# Reading a nanobody interface on a DUF6933 domain

A glutamine stands on a helix of our target, a DUF6933 domain-containing protein from Algoriphagus. Its amide can both donate and accept hydrogen bonds, and around it lie aromatic, aliphatic and charged side chains. What should a nanobody offer such a surface?

Target sequence: MSTQIYVSKKLEKLIKNYITPSGSTENTGILGKWNATVFFTSGRKNWLLYNPKTHYSLILENLSAKDLPNIREMIAEELQLQLTVDGIDATQEQVNWLMDEINFLPTDADRSATAHINQLLYIIEFHQHPEYYKSLAELNFDLNDRIFSLDGSSRFTQLTKPKEQMKKILGVYLASSQDKPINPSQLN

Starting nanobody: QVQLQESGGGLVQAGGSLRLSCAASGSLSGLLGIGWYRQAPGKQRELVAAITFDGYPLYANSVKGRFTISRDNAANTVYLQMNSLKPEDTAVYYCNVKLWVGDDKIEDYWGQGTQVTVSS

Structure prediction before any mutation:
């Protein structure tokens, strides 16, 4: 089992040597795939990762080629940090299992995921203006605290937040594993 | 081929309220956001408020707390409730739709504009 991260063409150009030529036939554990892109603030490279199953997002700030050998650990560490900020109790070991065997793949041309990523980039870029400025750390929280419609409607019964979708999925998983230690080999 | 129908502009006294509507028709595939820009004579067009396709609101600081953007997905309509209007809010207000249509390509669609005039 592995974690598949499908990267935009922009990001692929920056990490050519880290791209897996073909993805495995098995996509993932409980979180499913991620889609990722690169964006720039004040001349610095940042990554935006998006999870279509939960609508959860991660921002990794100020990355350079020096970070690539450790990028998988940095992704798992950032996820654990954001889960803590969102009130989701998961250990680093549990998160390392959730993000096991990260593979970077060329784009899967998922237009829905791309539309969501572009929406997030639109919000991020708006808040880079001095008059409306928010740091990327603030946006990392705010993007997962935003209200959206789960089925694309404006009806109250379908409104949720990315952090609530993540909490729901991980809450089921973490509750089922509390009787046993989390171990990737024990789950498949 | 998005078409935008604006309504709700007019003349109002300072401290008053107006509600703008923008009905969008056509394909909204790739929608990033729907919103309102304004342009006063001799000034650059500026964002007032926008709402993303997921419902995240964005506001210029000059209108935050006074204006509220909302949408009705069933009618593909966006509303701008403008309260506590000031003479400096006087402008032509344009509905805007931004669509992502490919790799790096964003298309903007604009309404004809509706005049808002706030008398002192």
């Amino acid at each position: 089992m592995s974690t598949q991260i499908y990267v935009s063409k922009k990001l692929e150009k920056l990490i050519k040597n880290y791209i897996t030529p073909s993805g495995s036939t098995e996509n993932t554990g409980i979180l499913g795939k991620w889609n990722a892109t690169v964006f720039f603030t004040s001349g610095r490279k940042n990554w935006l990762l998006y999870n279509p199953k939960t609508h959860y997002s991660l921002i990794l700030e100020n990355l350079s080629a020096k970070d690539l050998p450790n990028i998988r650990e940095m992704i798992a560490e950032e996820l654990q940090l954001q889960l803590t900020v969102d009130g989701i109790d998961a250990t680093q070991e549990q998160v390392n299992w959730l993000m096991d065997e990260i593979n970077f793949l060329p784009t899967d041309a998922d237009r829905s995921a791309t539309a969501h990523i572009n929406q997030l980039l639109y919000i991020i870029e708006f808040h880079q203006h001095p008059e409306y400025y928010k740091s990327l750390a603030e946006l990392n929280f705010d993007l997962n605290d935003r209200i959206f419609s789960l089925d694309g409607s404006s009806r109250f019964t379908q409104l949720t937040k990315p952090k609530e979708q993540m909490k729901k999925i991980l809450g089921v998983y973490l509750a089922s594993s509390q009787d046993k230690p989390i171990n990737p080999s024990q789950l498949n | 081929q998005v078409q935008l129908q604006e309504s709700g502009g007019g003349l109002v006294q300072a401290g008053g309220s107006l509600r703008l509507s923008c009905a969008a028709s056509g394909s909204l595939s790739g929608l990033l956001g729907i919103g309102w820009y304004r342009q006063a004579p001799g000034k650059q067009r500026e964002l007032v408020a926008a709402i993303t396709f997921d419902g995240y609101p964005l506001y210029a600081n000059s209108v935050k707390g006074r204006f509220t953007i909302s949408r009705d997905n069933a009618a593909n309509t966006v509303y701008l409730q403008m309260n506590s209007l000031k003479p400096e809010d006087t402008a032509v207000y344009y509905c805007n739709v931004k669509l992502w249509v490919g790799d790096d390509k964003i298309e903007d669609y604009w309404g004809q504009g509706t005049q808002v005039t706030v008398s002192s």

All structures and binding effects here are computed, and none has been checked by experiment. Numbering runs sequentially along each chain, without an antibody scheme. That glutamine is the target's Gln119. Every mutation is in the nanobody, and each mutant is compared with the working design, the best one so far.

## Phe53→Val/Tyr56→Arg

What happens if two CDR2 aromatics become a valine and an arginine?

Prediction: Computed binding goes down sharply. Phe53 originally rests against the target's Ala115, His116 and Gln119, and Tyr56 against its Ile123 and Arg146. The mutant has no reliable bound structure, and we cannot apportion the loss between the mutations.

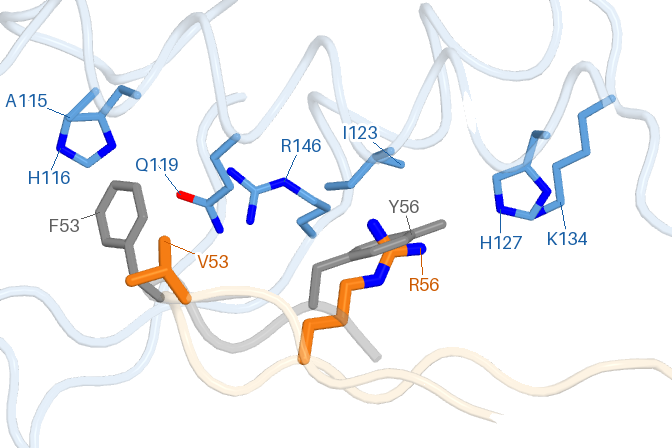
Phe53→Val/Tyr56→Arg near target Ala115, His116, Gln119, Ile123 and Arg146, with old side chains gray, new ones orange and target residues blue. Each close-up shows one of several predicted models, with close polar atoms joined by dashes; the text goes by what most predictions agree on, which may be fewer bonds.

## Lys98→Met/Trp100→Tyr

How does CDR3 fare without a positive charge and with a smaller ring?

Prediction: The modelled interaction gets much weaker. In the working design, Lys98 lies against target Tyr122, and Trp100 against target Thr114 and Asn118. The mutant cannot be placed with confidence, and either mutation could be responsible.

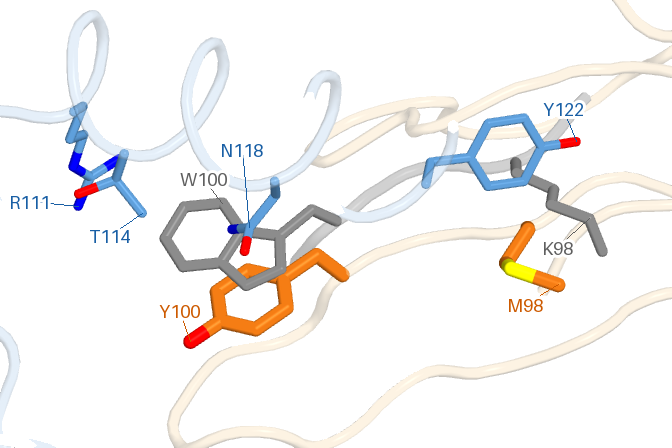
Lys98→Met/Trp100→Tyr beside target Arg111, Thr114, Asn118 and Tyr122.

## Phe53→Trp

What does a larger aromatic do at position 53?

Prediction: Predicted binding is reduced. Phenylalanine fits against the target helix at Ala115, His116 and Gln119, whereas tryptophan yields no dependable pose. The indole may be too bulky for this spot.

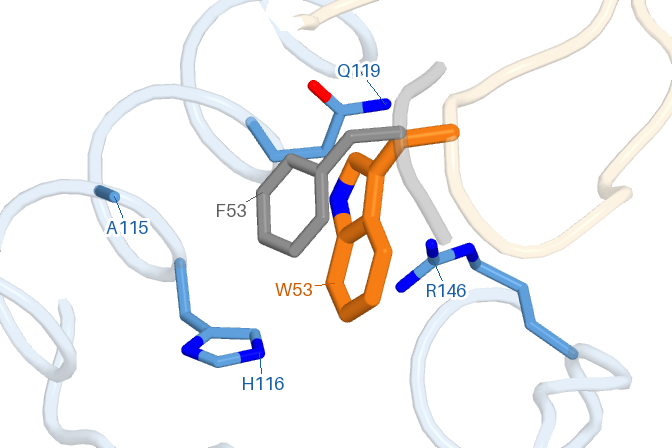
Phe53→Trp near target Ala115, His116, Gln119 and Arg146.

## Thr52→Tyr/Phe53→Leu

Suppose CDR2 gains a ring at one position and loses one at the next?

Prediction: The pair is predicted to be severely damaging. Thr52 normally hydrogen-bonds to target Gln119 and nestles against Tyr122 and Ile123, with Phe53 covering the adjacent stretch of helix. No convincing complex emerges. Tyrosine may crowd the threonine's space, but its effect is not separated from the leucine's.

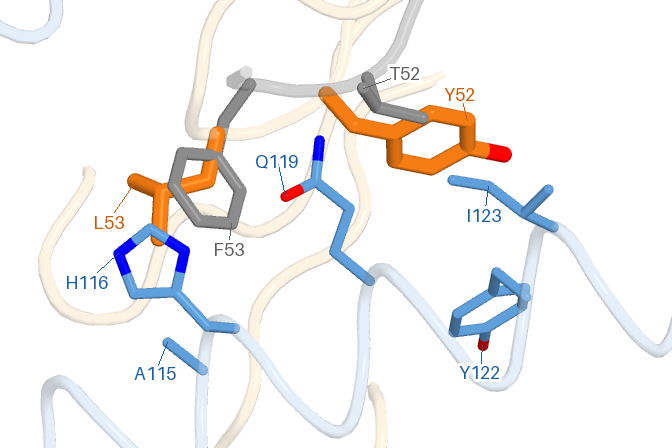
Thr52→Tyr/Phe53→Leu beside target Ala115, His116, Gln119, Tyr122 and Ile123.

## Gly30→Asp

What comes of putting an acid in CDR1?

Prediction: Computed binding goes up. Gly30 has no consistent contact with the target, while aspartate forms a salt bridge with target Arg111. Pairing opposite charges plausibly explains the gain, and Asp30 enters the working design.

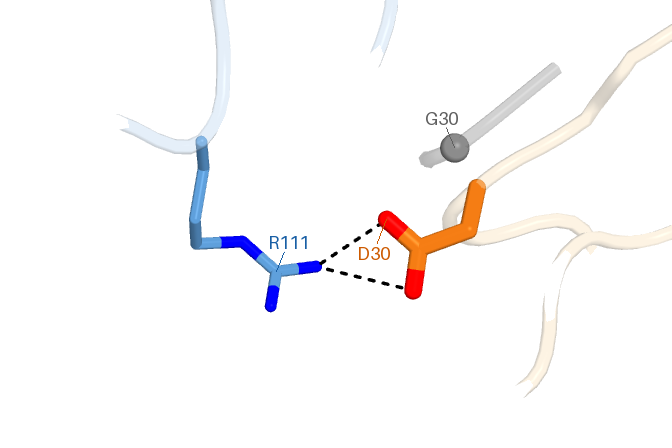
Gly30→Asp and target Arg111.

## Tyr59→Leu

Does it matter if this CDR2 tyrosine becomes aliphatic?

Prediction: The mutation is predicted to destabilize the complex. Both side chains only graze the target's Phe126 and Tyr132, so the contacts do not explain the loss. Tyrosine might instead support the nanobody's own structure.

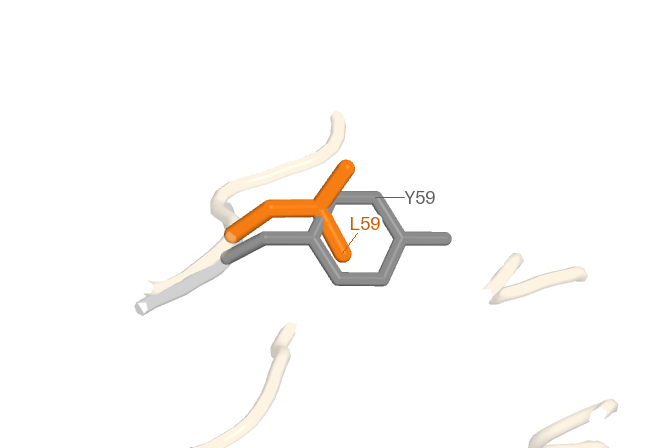
Tyr59→Leu, with no target residue near enough to be drawn.

## Lys98→Arg

Can one basic residue stand in for another in CDR3?

Prediction: The modelled interaction gets weaker. Arginine lies against target Tyr122 just as lysine does and keeps the charge. Its broad guanidinium group may fit less comfortably, though the contacts reveal no clear cause.

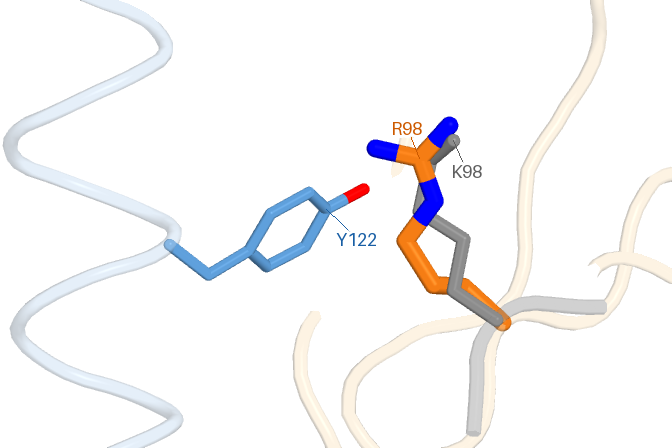
Lys98→Arg and target Tyr122.

## Tyr56→Arg

What does arginine at position 56 do by itself?

Prediction: Predicted binding is reduced. Arg56 keeps the tyrosine's contact with target Arg146, gives up Ile123, and hydrogen-bonds to the target backbone at Asp142 and Asp145.

The nanobody also shifts. Its Phe53 and Asp54 now press on Arg146, and its Leu31 backbone bonds to Gln119, but Thr52 loses Gln119 and Leu32 leaves target Asn118. The new polar contacts apparently fail to compensate for the disturbed fit along the helix.

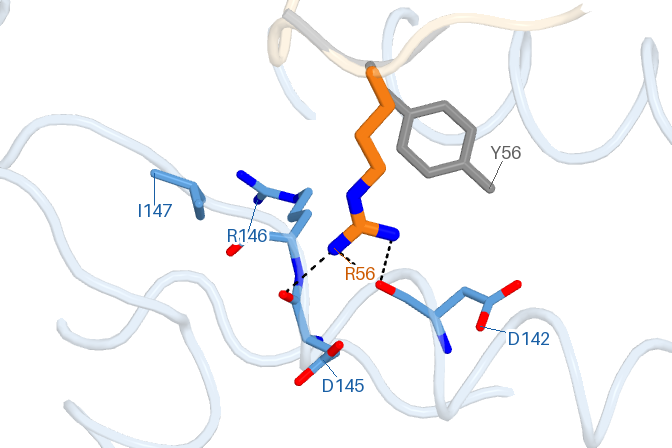
Tyr56→Arg near target Asp142, Asp145, Arg146 and Ile147, with the old binder laid onto the new pose.

## Tyr56→Trp/Lys98→Phe

How about more aromatic surface in both CDR2 and CDR3?

Prediction: Computed binding goes down steeply. Tyr56 against target Ile123 and Arg146, and Lys98 against target Tyr122, give way to a model with no trustworthy placement. Added bulk could be at fault at either position.

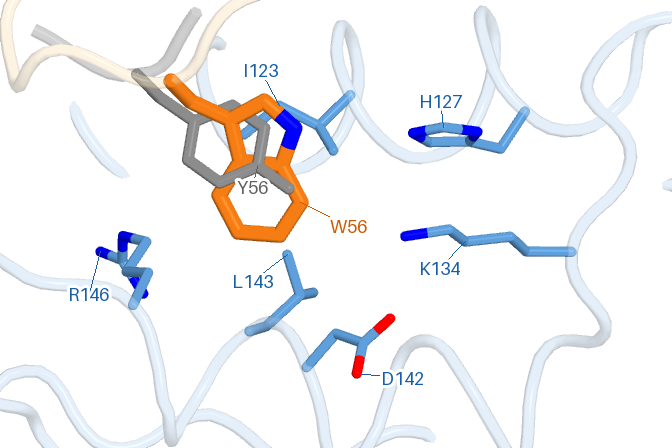
Tyr56→Trp, one mutation of the pair, near target Ile123, His127, Lys134 and Arg146.

## Thr52→Asn

Can an amide take the place of this CDR2 hydroxyl?

Prediction: This mutation is predicted to destabilize the complex greatly. Threonine combines a hydrogen bond to target Gln119 with packing against Tyr122 and Ile123. Asparagine can hydrogen-bond too, yet no well-defined pose results, suggesting that polarity alone is insufficient.

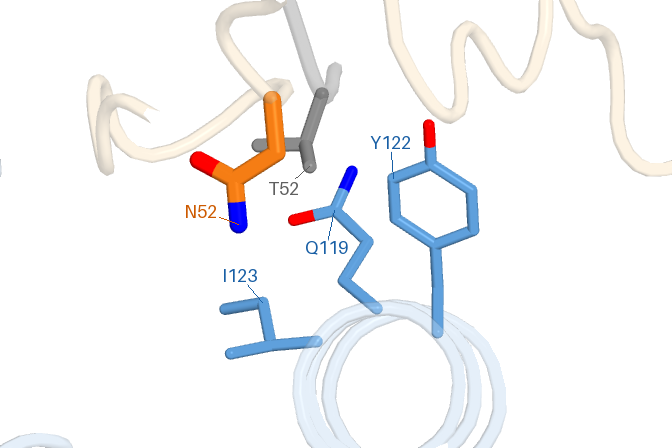
Thr52→Asn beside target Gln119, Tyr122 and Ile123.

## Asp30→Gln

What if position 30 becomes longer and neutral?

Prediction: The modelled interaction gets far weaker. The salt bridge to target Arg111 dwindles to a glancing touch, and the nanobody's Trp100 loses target Thr114. Since neither glycine nor glutamine matches aspartate, the charge probably matters, although glutamine's length may add to the cost.

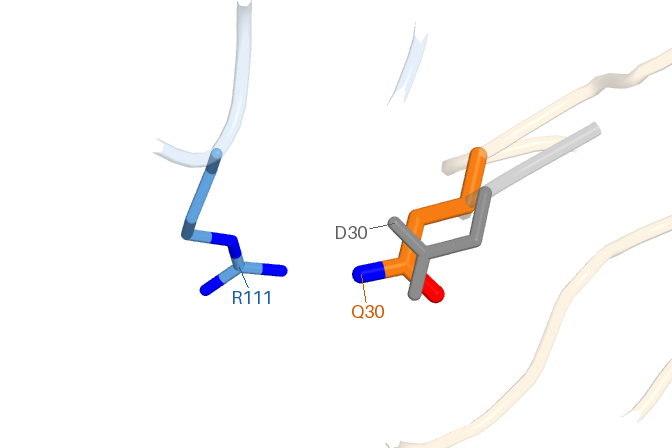
Asp30→Gln and target Arg111.

## Thr52→Ser

And if position 52 keeps its hydroxyl but sheds a methyl group?

Prediction: Predicted binding is greatly reduced. With serine there is no credible pose to compare with threonine's contacts at target Gln119, Tyr122 and Ile123. Taken with asparagine, this suggests that threonine's compact, branched shape matters, whether for packing or for holding the loop.

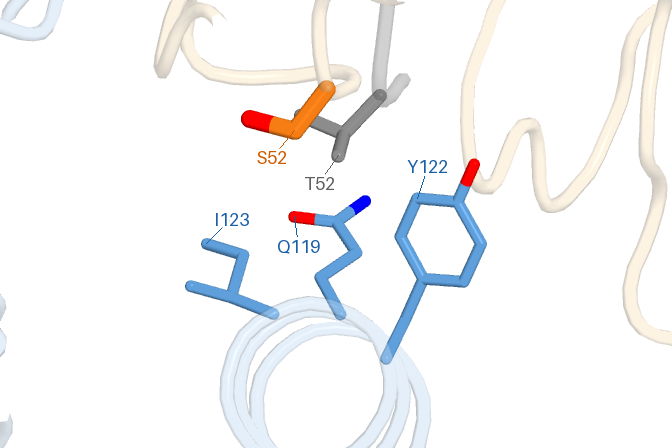
Thr52→Ser beside target Gln119, Tyr122 and Ile123.

## Trp100→Leu

What follows when the CDR3 tryptophan shrinks to leucine?

Prediction: The mutation is predicted to be advantageous. Leucine retains the contacts with target Thr114 and Asn118, and the backbone of nanobody Asp103 gains a hydrogen bond to Asn118. A smaller hydrophobic side chain may let the loop settle better against the helix. The working design now carries Asp30 and Leu100.

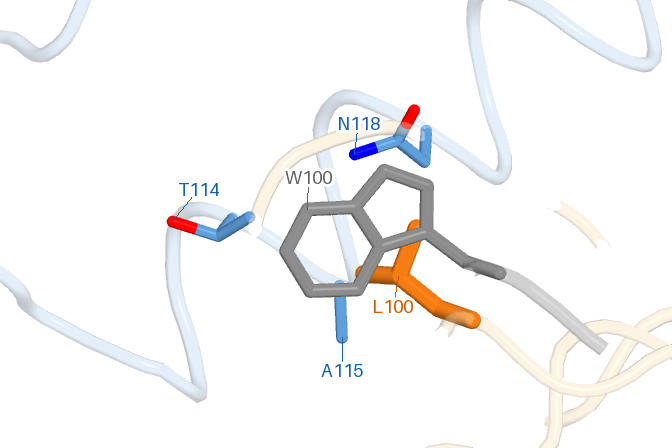
Trp100→Leu near target Thr114, Ala115 and Asn118.

## Phe53→Ala

What happens when position 53 is cut back to a methyl group?

Prediction: Predicted binding is essentially unchanged. Alanine gives up target Ala115 and His116 and only brushes Gln119. The nanobody's Thr52 and Asp54 each lose a hydrogen bond to Gln119 as well, so the contacts do not explain this tolerance. The position seems to accept shrinking to alanine more readily than growing to tryptophan. Without a gain, Phe53 stays.

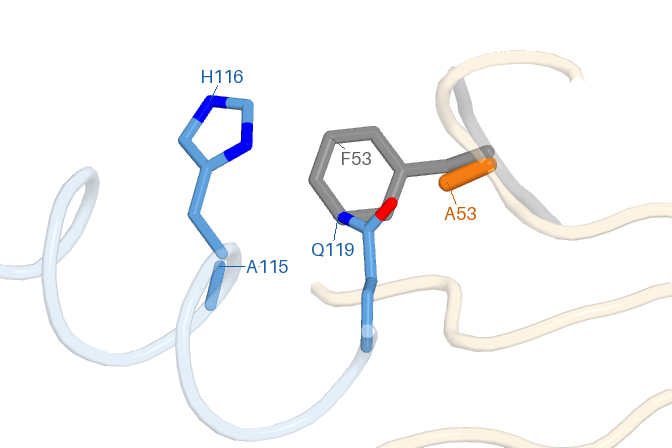
Phe53→Ala beside target Ala115, His116 and Gln119.

## Leu32→Ile/Ile106→Val

Do two small aliphatic changes, in CDR1 and CDR3, make a difference?

Prediction: Together they are predicted to stabilize the complex. Leu32 packs only against target Asn118, while Ile32 also reaches Ala115, Gln119 and Tyr122. Val106 meets Asn118, where Ile106 has no lasting contact.

Elsewhere, nanobody Ala50 gains target Tyr122, and the backbones of Asp54 and Leu100 hydrogen-bond to the target's Ser149 backbone and Arg111, respectively. Packing is lost between nanobody Thr52 and target Tyr122, Asn73 and target Ser154, and Leu100 and target Asn118. A snugger overall fit seems likely, but neither mutation can be credited alone. Both join the working design.

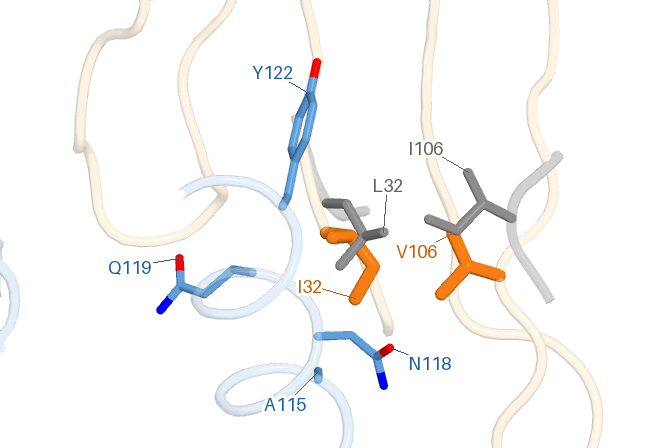
Leu32→Ile/Ile106→Val near target Ala115, Asn118, Gln119 and Tyr122.

## Val106→Leu

How does position 106 respond to one more carbon?

Prediction: Leucine is predicted to be tolerated, with computed binding about the same. Like valine, it sits against target Asn118. Nanobody Thr52 regains target Tyr122 while Ile32 loses target Gln119, perhaps an even trade. Val106 is kept.

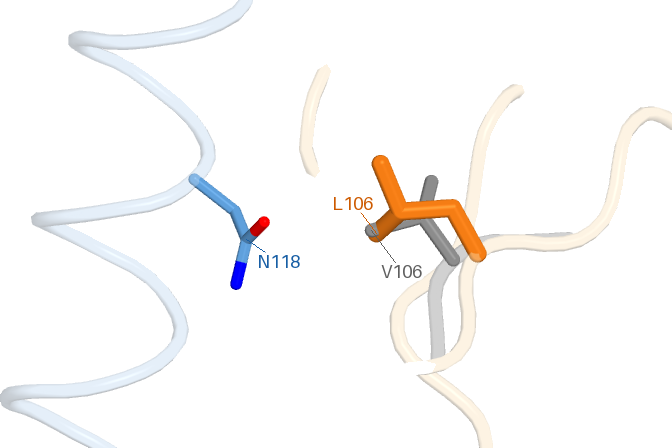
Val106→Leu and target Asn118.

## The resulting design

The best design carries Gly30→Asp/Leu32→Ile/Trp100→Leu/Ile106→Val. Its predicted binding is greatly improved over the start, and its interface is modelled with confidence.

Final nanobody: QVQLQESGGGLVQAGGSLRLSCAASGSLSDLIGIGWYRQAPGKQRELVAAITFDGYPLYANSVKGRFTISRDNAANTVYLQMNSLKPEDTAVYYCNVKLLVGDDKVEDYWGQGTQVTVSS

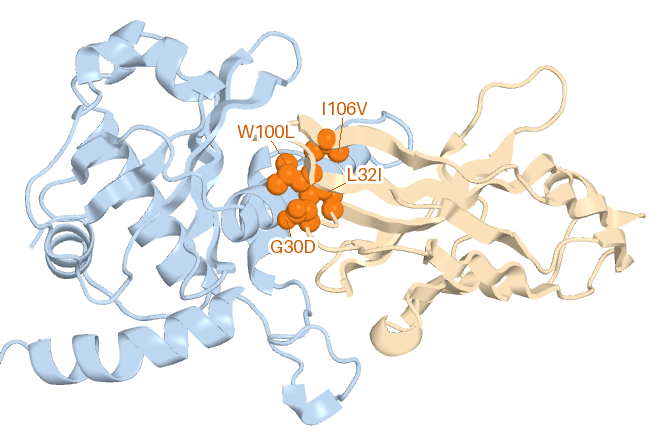
The whole final complex, with the target pale blue, the nanobody pale orange and side chains that differ from the start as orange spheres.

## What does this target want?

The predictions favor a close fit along the target helix around Gln119. CDR2 supplies threonine at 52 and aspartate at 54, both hydrogen-bonded to Gln119, and tyrosine at 56 against target Ile123 and Arg146. Lysine is preferred to arginine at 98, beside target Tyr122, and tyrosine to leucine at 59.

The target's positive charges are met by acids: Asp30 pairs with Arg111, Asp54 with Arg146, and Asp103 with Lys9, though only position 30 is tested by mutation. Nanobody Leu47 and Leu58, likewise untested, cover target Phe126.

Around target Thr114, Ala115 and Asn118, the models favor modest aliphatic side chains: leucine at 100, and isoleucine at 32 together with valine or leucine at 106. Position 53 accepts phenylalanine or alanine.

The predictions argue against replacing Thr52 even with similar polar residues, removing the acid at 30, enlarging 53 to tryptophan or putting arginine at 56. None of the mutants that introduce a new aromatic ring improves predicted binding.